# Side-chain changes in a nanobody designed against a DUF982 protein

The target was a DUF982 domain-containing protein from Phyllobacteriaceae.

Target sequence: MDRLQFFSPVRVSLGSGHPVQEIDSVAEATVFLRNWPVGRRGPVYLCAVNCCAAAMNGQMSAEEVRKSFSSFARITGLLRDRAQSPISRDAYGGALPNRPASESQ

Starting nanobody, numbered sequentially along the chain: QVQLVESGGGLVQAGGSLRLSCAASGLTSDDVIIAWFRRAPGKEREFVAAILLGDDVTYYADSVKGRFTISRDHAKNTVSLQMNSLRPEDTAVYYCAAVVLSDNTSGDLEENYQYWGQGTRVTVSA

Here is the predicted structure of the unmutated complex.
Amino acid sequence: MDRLQFFSPVRVSLGSGHPVQEIDSVAEATVFLRNWPVGRRGPVYLCAVNCCAAAMNGQMSAEEVRKSFSSFARITGLLRDRAQSPISRDAYGGALPNRPASESQ
Amino acid sequence: QVQLVESGGGLVQAGGSLRLSCAASGLTSDDVIIAWFRRAPGKEREFVAAILLGDDVTYYADSVKGRFTISRDHAKNTVSLQMNSLRPEDTAVYYCAAVVLSDNTSGDLEENYQYWGQGTRVTVSA
Repeated sequence: MDRLQFFSPVRVSLGSGHPVQEIDSVAEATVFLRNWPVGRRGPVYLCAVNCCAAAMNGQMSAEEVRKSFSSFARITGLLRDRAQSPISRDAYGGALPNRPASESQ
Repeated sequence: QVQLVESGGGLVQAGGSLRLSCAASGLTSDDVIIAWFRRAPGKEREFVAAILLGDDVTYYADSVKGRFTISRDHAKNTVSLQMNSLRPEDTAVYYCAAVVLSDNTSGDLEENYQYWGQGTRVTVSA
């Protein structure tokens, strides 16, 4: 699993109001794609899934998967620029880190 | 209003090349994907290639990778599809289409493409 790390993460968001996620391995890309809504799975989605599967079978490099997953993220409008969310670098655990506008308890 | 006009279709022998152009007008945002789709006789329309206008990132269907190149001419506000090593199975009407990206839209779904050209016919003879 960890041997299939990307050289650099792909930064994605599920939409307005969703935090930015960093996808930095074939395993993480696979989980992201598995959770992608069934009704929104087009031909670029299918290519990304096939690339992840090929890498898990040793038939494709992690960097090739990263490029394929980046293409999927870009054509679907998921990619975010290099700027991180001012709220958190991690959507799941840091809801209250150093906040840009106000301070929680 | 956004309008797309394709050109460059024609008859070509297998192994030959053609260059399609899509003239786009009325676009006011760089968060736009322009894509080529094609419809072969008796088949459903299928994705060929796409380019994001803001940063020129491209994507290709597996069936055309290495043979087709999508590119943008910023000076002419056109998107081109260079088609090399053409095969008879590339025979189709080719459509230029555009989608303005926003929440819940996707260039991966043909149904999200908001603007379509009339199509240009490509015939590849054996």

All structures and binding outcomes described here were computed, and none came from measurement.

## 1. G107L

The change G107L ranked worse than the starting design. In the binder's CDR3, Gly107 had formed a backbone-to-backbone hydrogen bond with Ile75 in a target helix. With leucine there, no reliable binding pose was predicted. Such a close approach of two backbones may leave little room for a side chain.

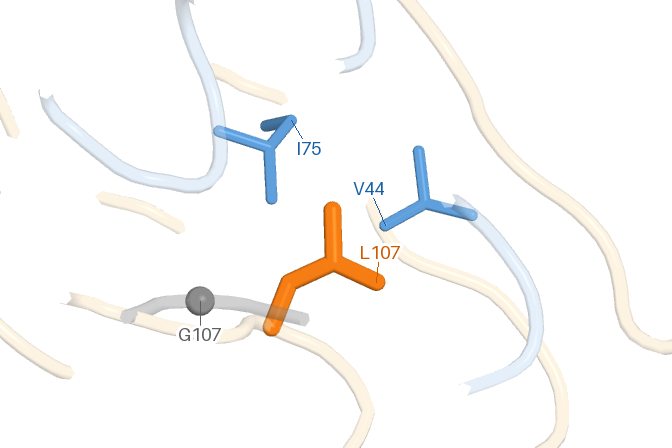
G107L near target Val44 and Ile75, with the old side chain in gray, the new one in orange and target residues in blue. Only one of the repeated predictions is pictured each time, with dashes for its possible hydrogen bonds; only those that persist from model to model count as bonds in the text.

## 2. V57Q and Y59W

Together, V57Q and Y59W gave a far better predicted binder, which became the running best. Both positions lie in CDR2. Val57 had only grazed target Arg74, whereas Gln57 packed against it and hydrogen-bonded to target Ser71. Tyr59 had rested on target Val44 and Cys47. Trp59 contacted target Val44, Arg74 and Ile75, and hydrogen-bonded to both the backbone and side chain of Ser71.

Glutamine offers a longer, polar reach, and tryptophan combines a broad ring with a hydrogen-bond donor. Both plausibly suited this partly polar helical surface, although the trial did not separate their contributions.

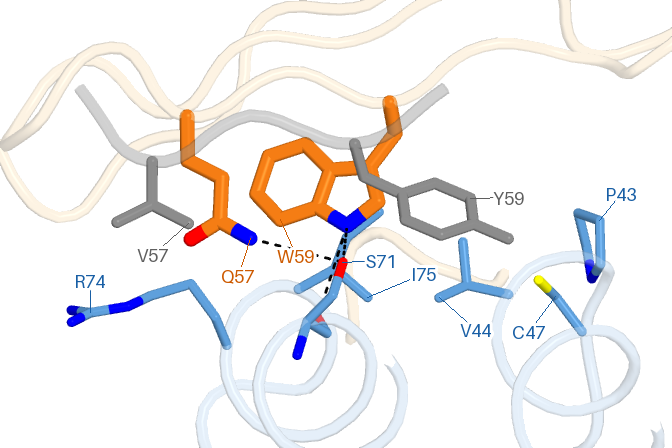
V57Q and Y59W with target Pro43, Val44, Cys47, Ser71, Arg74 and Ile75.

## 3. I33M and G107L

With I33M and G107L, predicted affinity was far lower than for the running best. Binder Ile33 in CDR1 had packed against target Ile75, the residue whose backbone Gly107 bonded. The variant could not be placed with confidence. G107L had already been unfavorable alone, so the effect of methionine remained unknown.

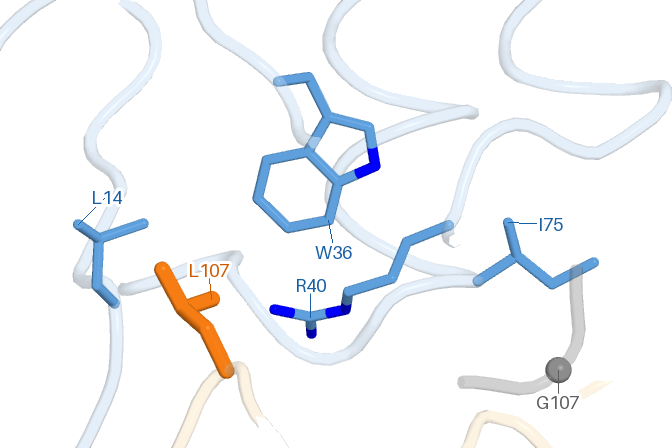
G107L overlaid on the earlier pose, with target Leu14, Trp36, Arg40 and Ile75.

## 4. G107V

G107V ranked far worse than the running best. The model gave no dependable pose in which to assess the backbone bond to target Ile75. Valine is smaller than leucine but branches close to the main chain, so the result suggested a need for glycine's minimal size or its conformational freedom.

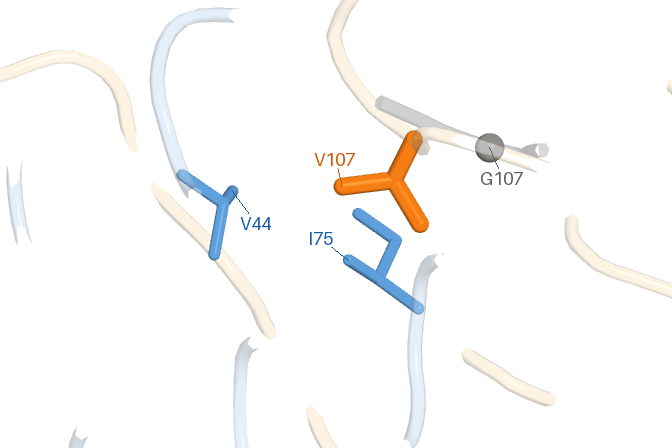
G107V overlaid on the earlier pose, beside target Val44 and Ile75.

## 5. D108Y and E111L

The CDR3 pair D108Y and E111L greatly underperformed the running best in silico. Binder Asp108 had hydrogen-bonded to the backbone of target Gly42, Val44 and Tyr45 while packing against the first two. Binder Glu111 had merely brushed target Gly39. No convincing complex emerged for the variant.

Asp108 sat where a target loop enters a helix, a setting in which exposed backbone NH groups often favor a carboxylate. Its loss was the likelier cause, though the changes were not separated.

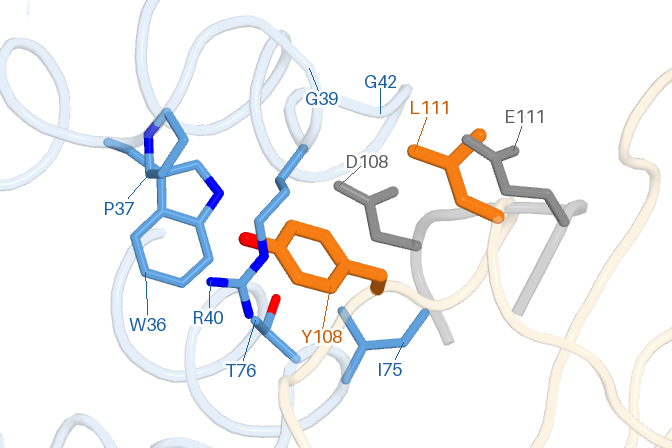
D108Y and E111L overlaid on the earlier pose, with target residues including Gly39, Arg40 and Gly42.

## 6. D103N and G107S

Combining D103N with G107S produced a much poorer predicted binder than the running best. Asp103 in CDR3 had lain against target loop residues Gly15 and Ser16 and hydrogen-bonded to the latter, but Asn103 made no lasting contact. Binder Ser107 kept the backbone bond to target Ile75.

The pose shifted, bringing binder Trp59 against target Pro43 and Cys47, and binder Leu101 against target Ile75. Meanwhile, Trp59 lost its bonds to target Ser71, and binder Asp55 lost its salt bridge to target Arg74. The added packing apparently did not make up for the missing polar contacts.

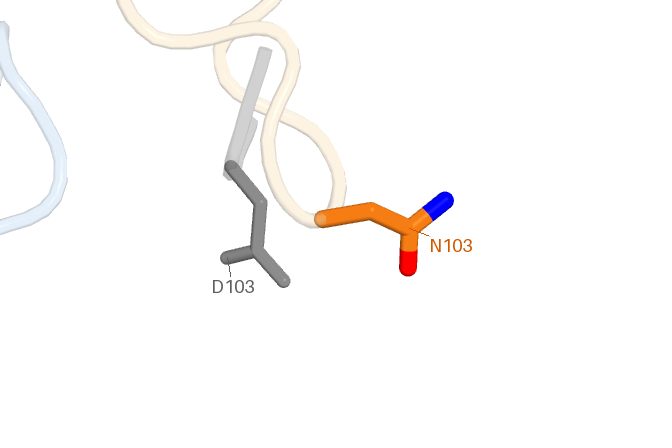
D103N with the old binder overlaid on the new pose and no target residue near enough to draw.

## 7. L52Y and G107S

L52Y with G107S ranked far below the running best. Leu52 in CDR2 had packed against target Arg74, and the variant's placement was too uncertain to read new contacts. A bulky ring at 52, a side chain at 107, or both could have disturbed the fit.

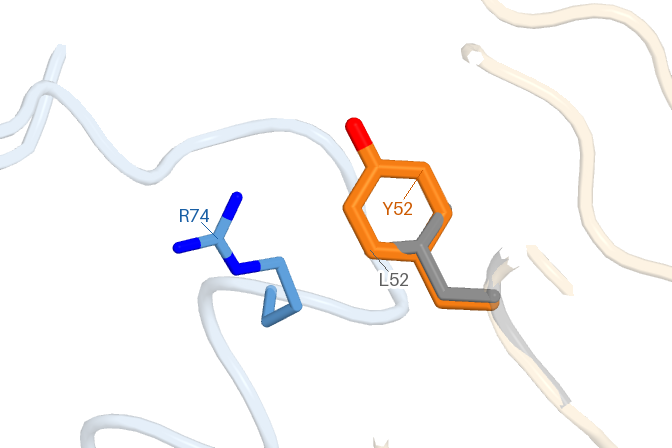
L52Y overlaid on the earlier pose, beside target Arg74.

## 8. W59G and D108Y

W59G and D108Y together were expected to hurt binding severely relative to the running best. One removed the ring spanning target Val44, Arg74 and Ile75, and the other removed the carboxylate that bonded the target backbone. No reliable pose remained, and either loss might have been responsible.

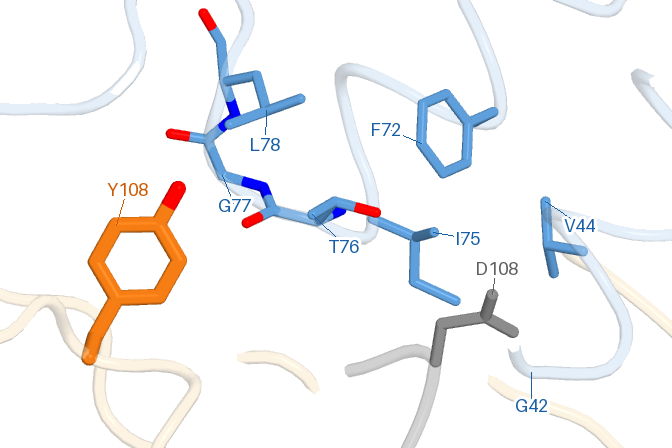
D108Y overlaid on the earlier pose, with target residues including Gly42, Val44 and Phe72.

## 9. D108P

D108P alone gave far lower predicted affinity than the running best. The model no longer settled on a binding pose. Proline's side chain cannot accept the hydrogen bonds that aspartate made with target Gly42, Val44 and Tyr45, and its ring may also have distorted CDR3.

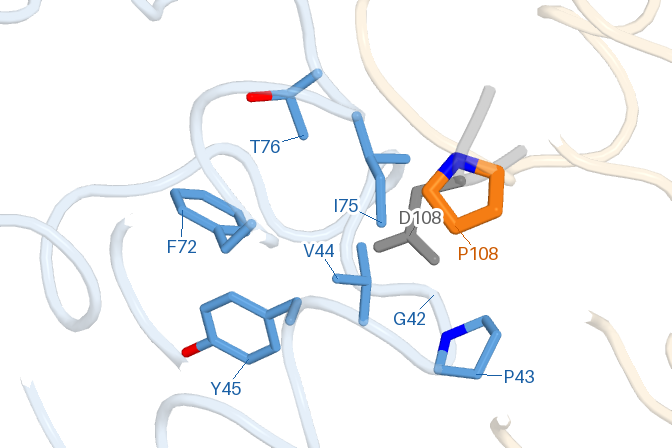
D108P with target residues including Gly42, Pro43, Val44 and Tyr45.

## 10. S106P

The S106P variant underperformed the running best by a wide margin in silico. Binder Ser106 had packed against target Thr76, but the proline variant had no trustworthy pose. Restricting the backbone immediately before binder Gly107 and Asp108 may have prevented the loop from presenting them properly.

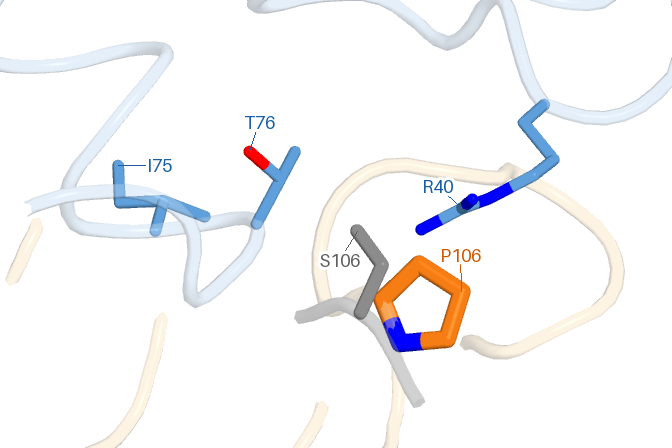
S106P with target Arg40, Ile75 and Thr76.

## 11. I33V and W59Y

I33V with W59Y was probably a poorer predicted binder than the running best. Binder Val33 still touched target Ile75, as isoleucine had. Tyr59 packed against target Val44, Ser71 and Ile75, but lacked tryptophan's Arg74 contact and its hydrogen bonds to Ser71. This was consistent with a preference for tryptophan, although an uncertain result from paired changes could not establish one.

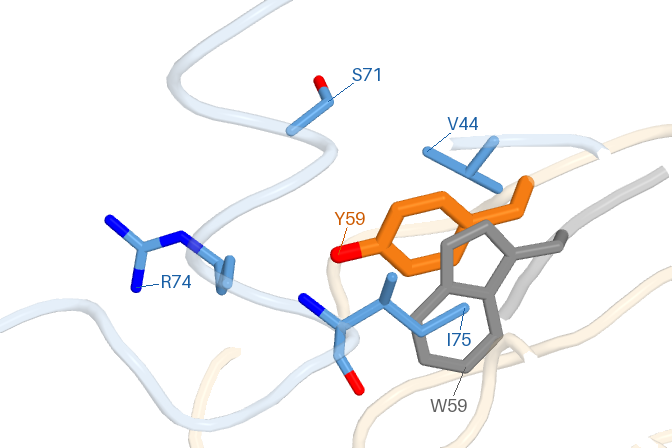
W59Y with target Val44, Ser71, Arg74 and Ile75.

## 12. D108I

D108I ranked far worse than the running best. Isoleucine offered nonpolar bulk in place of aspartate's bonds to the target backbone, and the complex could not be modelled confidently. Tyrosine, proline and isoleucine differ widely in shape, so the missing carboxylate was the simplest explanation common to all three.

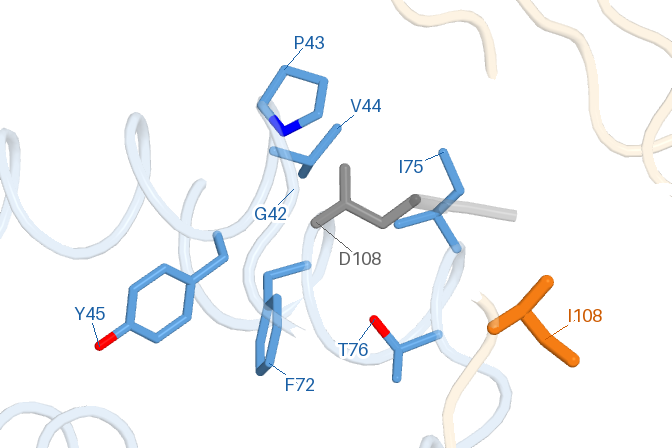
D108I overlaid on the earlier pose, with target residues including Gly42, Val44 and Tyr45.

## 13. N112D

N112D outperformed the running best in silico and was carried forward with Gln57 and Trp59. Asn112 in CDR3 had made no persistent target contact, whereas Asp112 formed a salt bridge with Arg40 in a target loop. The change added negative charge with almost no difference in size. That pairing apparently outweighed the loss of a hydrogen bond between binder Asp103 and target Ser16.

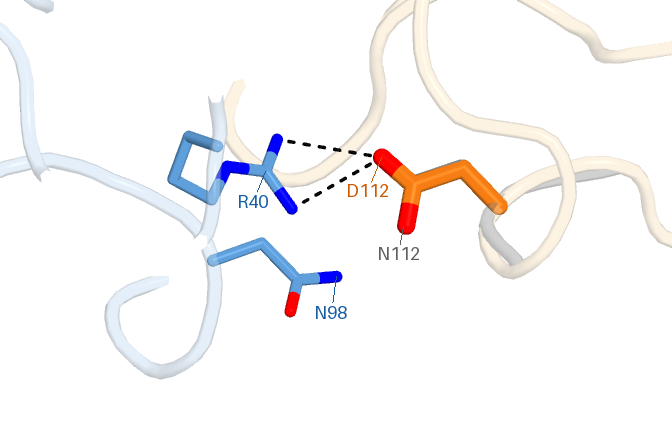
N112D with target Arg40 and Asn98, the old binder overlaid on the new pose.

## 14. D55M

D55M lowered predicted affinity relative to the new running best. Met55 in CDR2 lay against target Arg74 but could not reproduce aspartate's salt bridge. The binder also moved, and Trp59 lost its hydrogen bonds to target Ser71. Target Arg40 gained a hydrogen bond with binder Ser106 and a salt bridge with binder Glu111, which seemingly did not compensate.

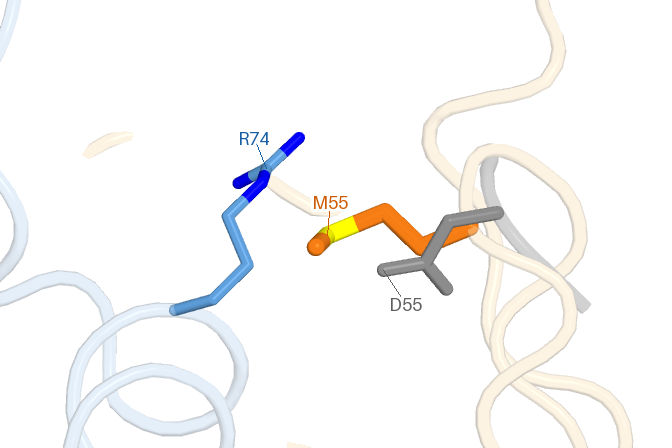
D55M with target Arg74, the old binder overlaid on the new pose.

## 15. D103E and L109K

D103E and L109K made a far poorer predicted binder than the running best. In that design, binder Asp103 had no stable target contact, while Leu109 packed against target Arg40. The variant yielded no credible pose. Lysine's positive charge beside the arginine was a plausible cause, but an effect of the longer glutamate could not be excluded.

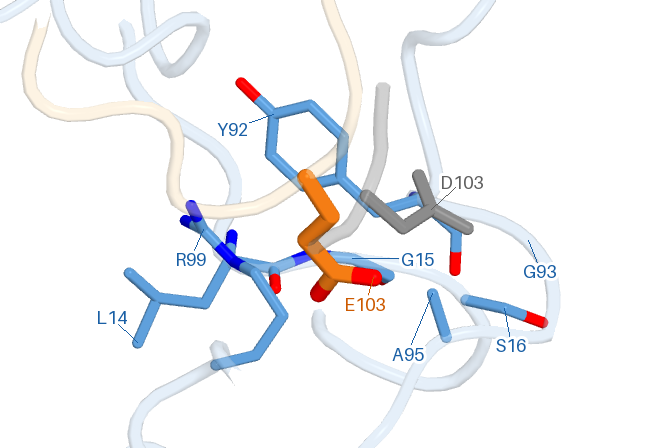
D103E overlaid on the earlier pose, with target residues including Leu14, Gly15 and Ser16.

## 16. L52P and N104G

L52P and N104G together ranked better than the running best, and both were kept. Pro52 in CDR2 packed against target Arg74 as leucine had, and Gly104 in CDR3, like asparagine, only skimmed target Arg40. The pose shifted, restoring the hydrogen bond from binder Asp103 to target Ser16 and separating binder Ile33 from target Ile75.

Contacts at the changed positions did not explain the gain. Proline and glycine both alter backbone preferences, so loop shape may have contributed.

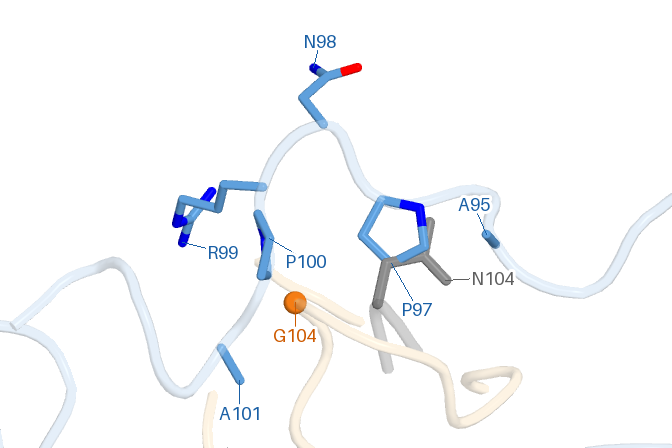
N104G with target Ala95, Pro97, Asn98, Arg99, Pro100 and Ala101.

## 17. V32W

V32W was expected to hurt binding greatly compared with the running best. Neither valine nor tryptophan at this CDR1 position held a steady target contact. The pose nevertheless moved, and binder Ser106 lost its packing against target Thr76. The large ring may have acted indirectly by displacing neighboring loops.

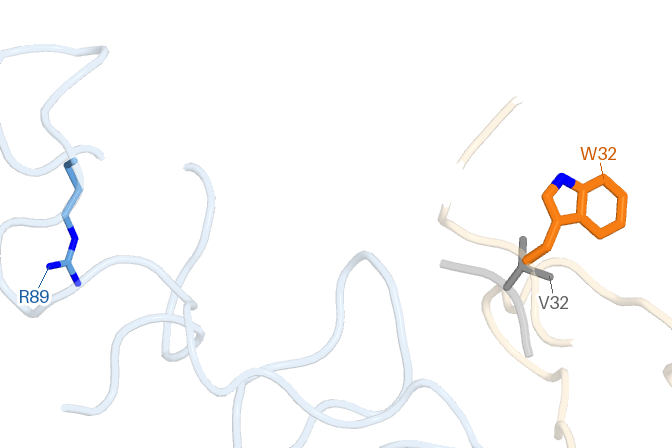
V32W with target Arg89.

## What the predictions favor at this target

The best design overall carried L52P, V57Q, Y59W, N104G and N112D. It ranked far better than the start, and its interface was predicted with confidence.

Final sequence: QVQLVESGGGLVQAGGSLRLSCAASGLTSDDVIIAWFRRAPGKEREFVAAIPLGDDQTWYADSVKGRFTISRDHAKNTVSLQMNSLRPEDTAVYYCAAVVLSDGTSGDLEEDYQYWGQGTRVTVSA

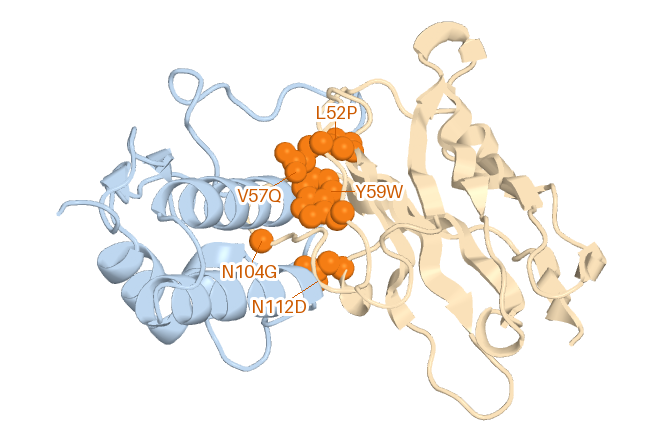
The final complex, with the target in pale blue, the binder in pale orange and side chains that differ from the start as orange spheres.

In the binder's CDR3, the predictions favor glycine at 107 for a close backbone approach to target Ile75, and aspartate at 108 to bond the backbone of target Gly42, Val44 and Tyr45. Around them, a small Ser106 meets target Thr76, nonpolar Leu109 and acidic Asp112 engage target Arg40, and Asp103 reaches target Ser16.

In CDR2, they favor polar Gln57 together with aromatic Trp59. Both bond to target Ser71, and the ring also covers target Val44, Arg74 and Ile75. Arg74 pairs with the binder's Asp55 and CDR1 Asp31 and packs against Pro52, which was favored jointly with Gly104. Framework Phe47 adds nonpolar contact with target Pro43.

The predictions argue against adding a side chain at binder position 107, removing the carboxylate at 108 or 55, and placing proline at 106 or tryptophan at 32. Less certainly, they also disfavor replacing Trp59 or putting a positive charge at 109.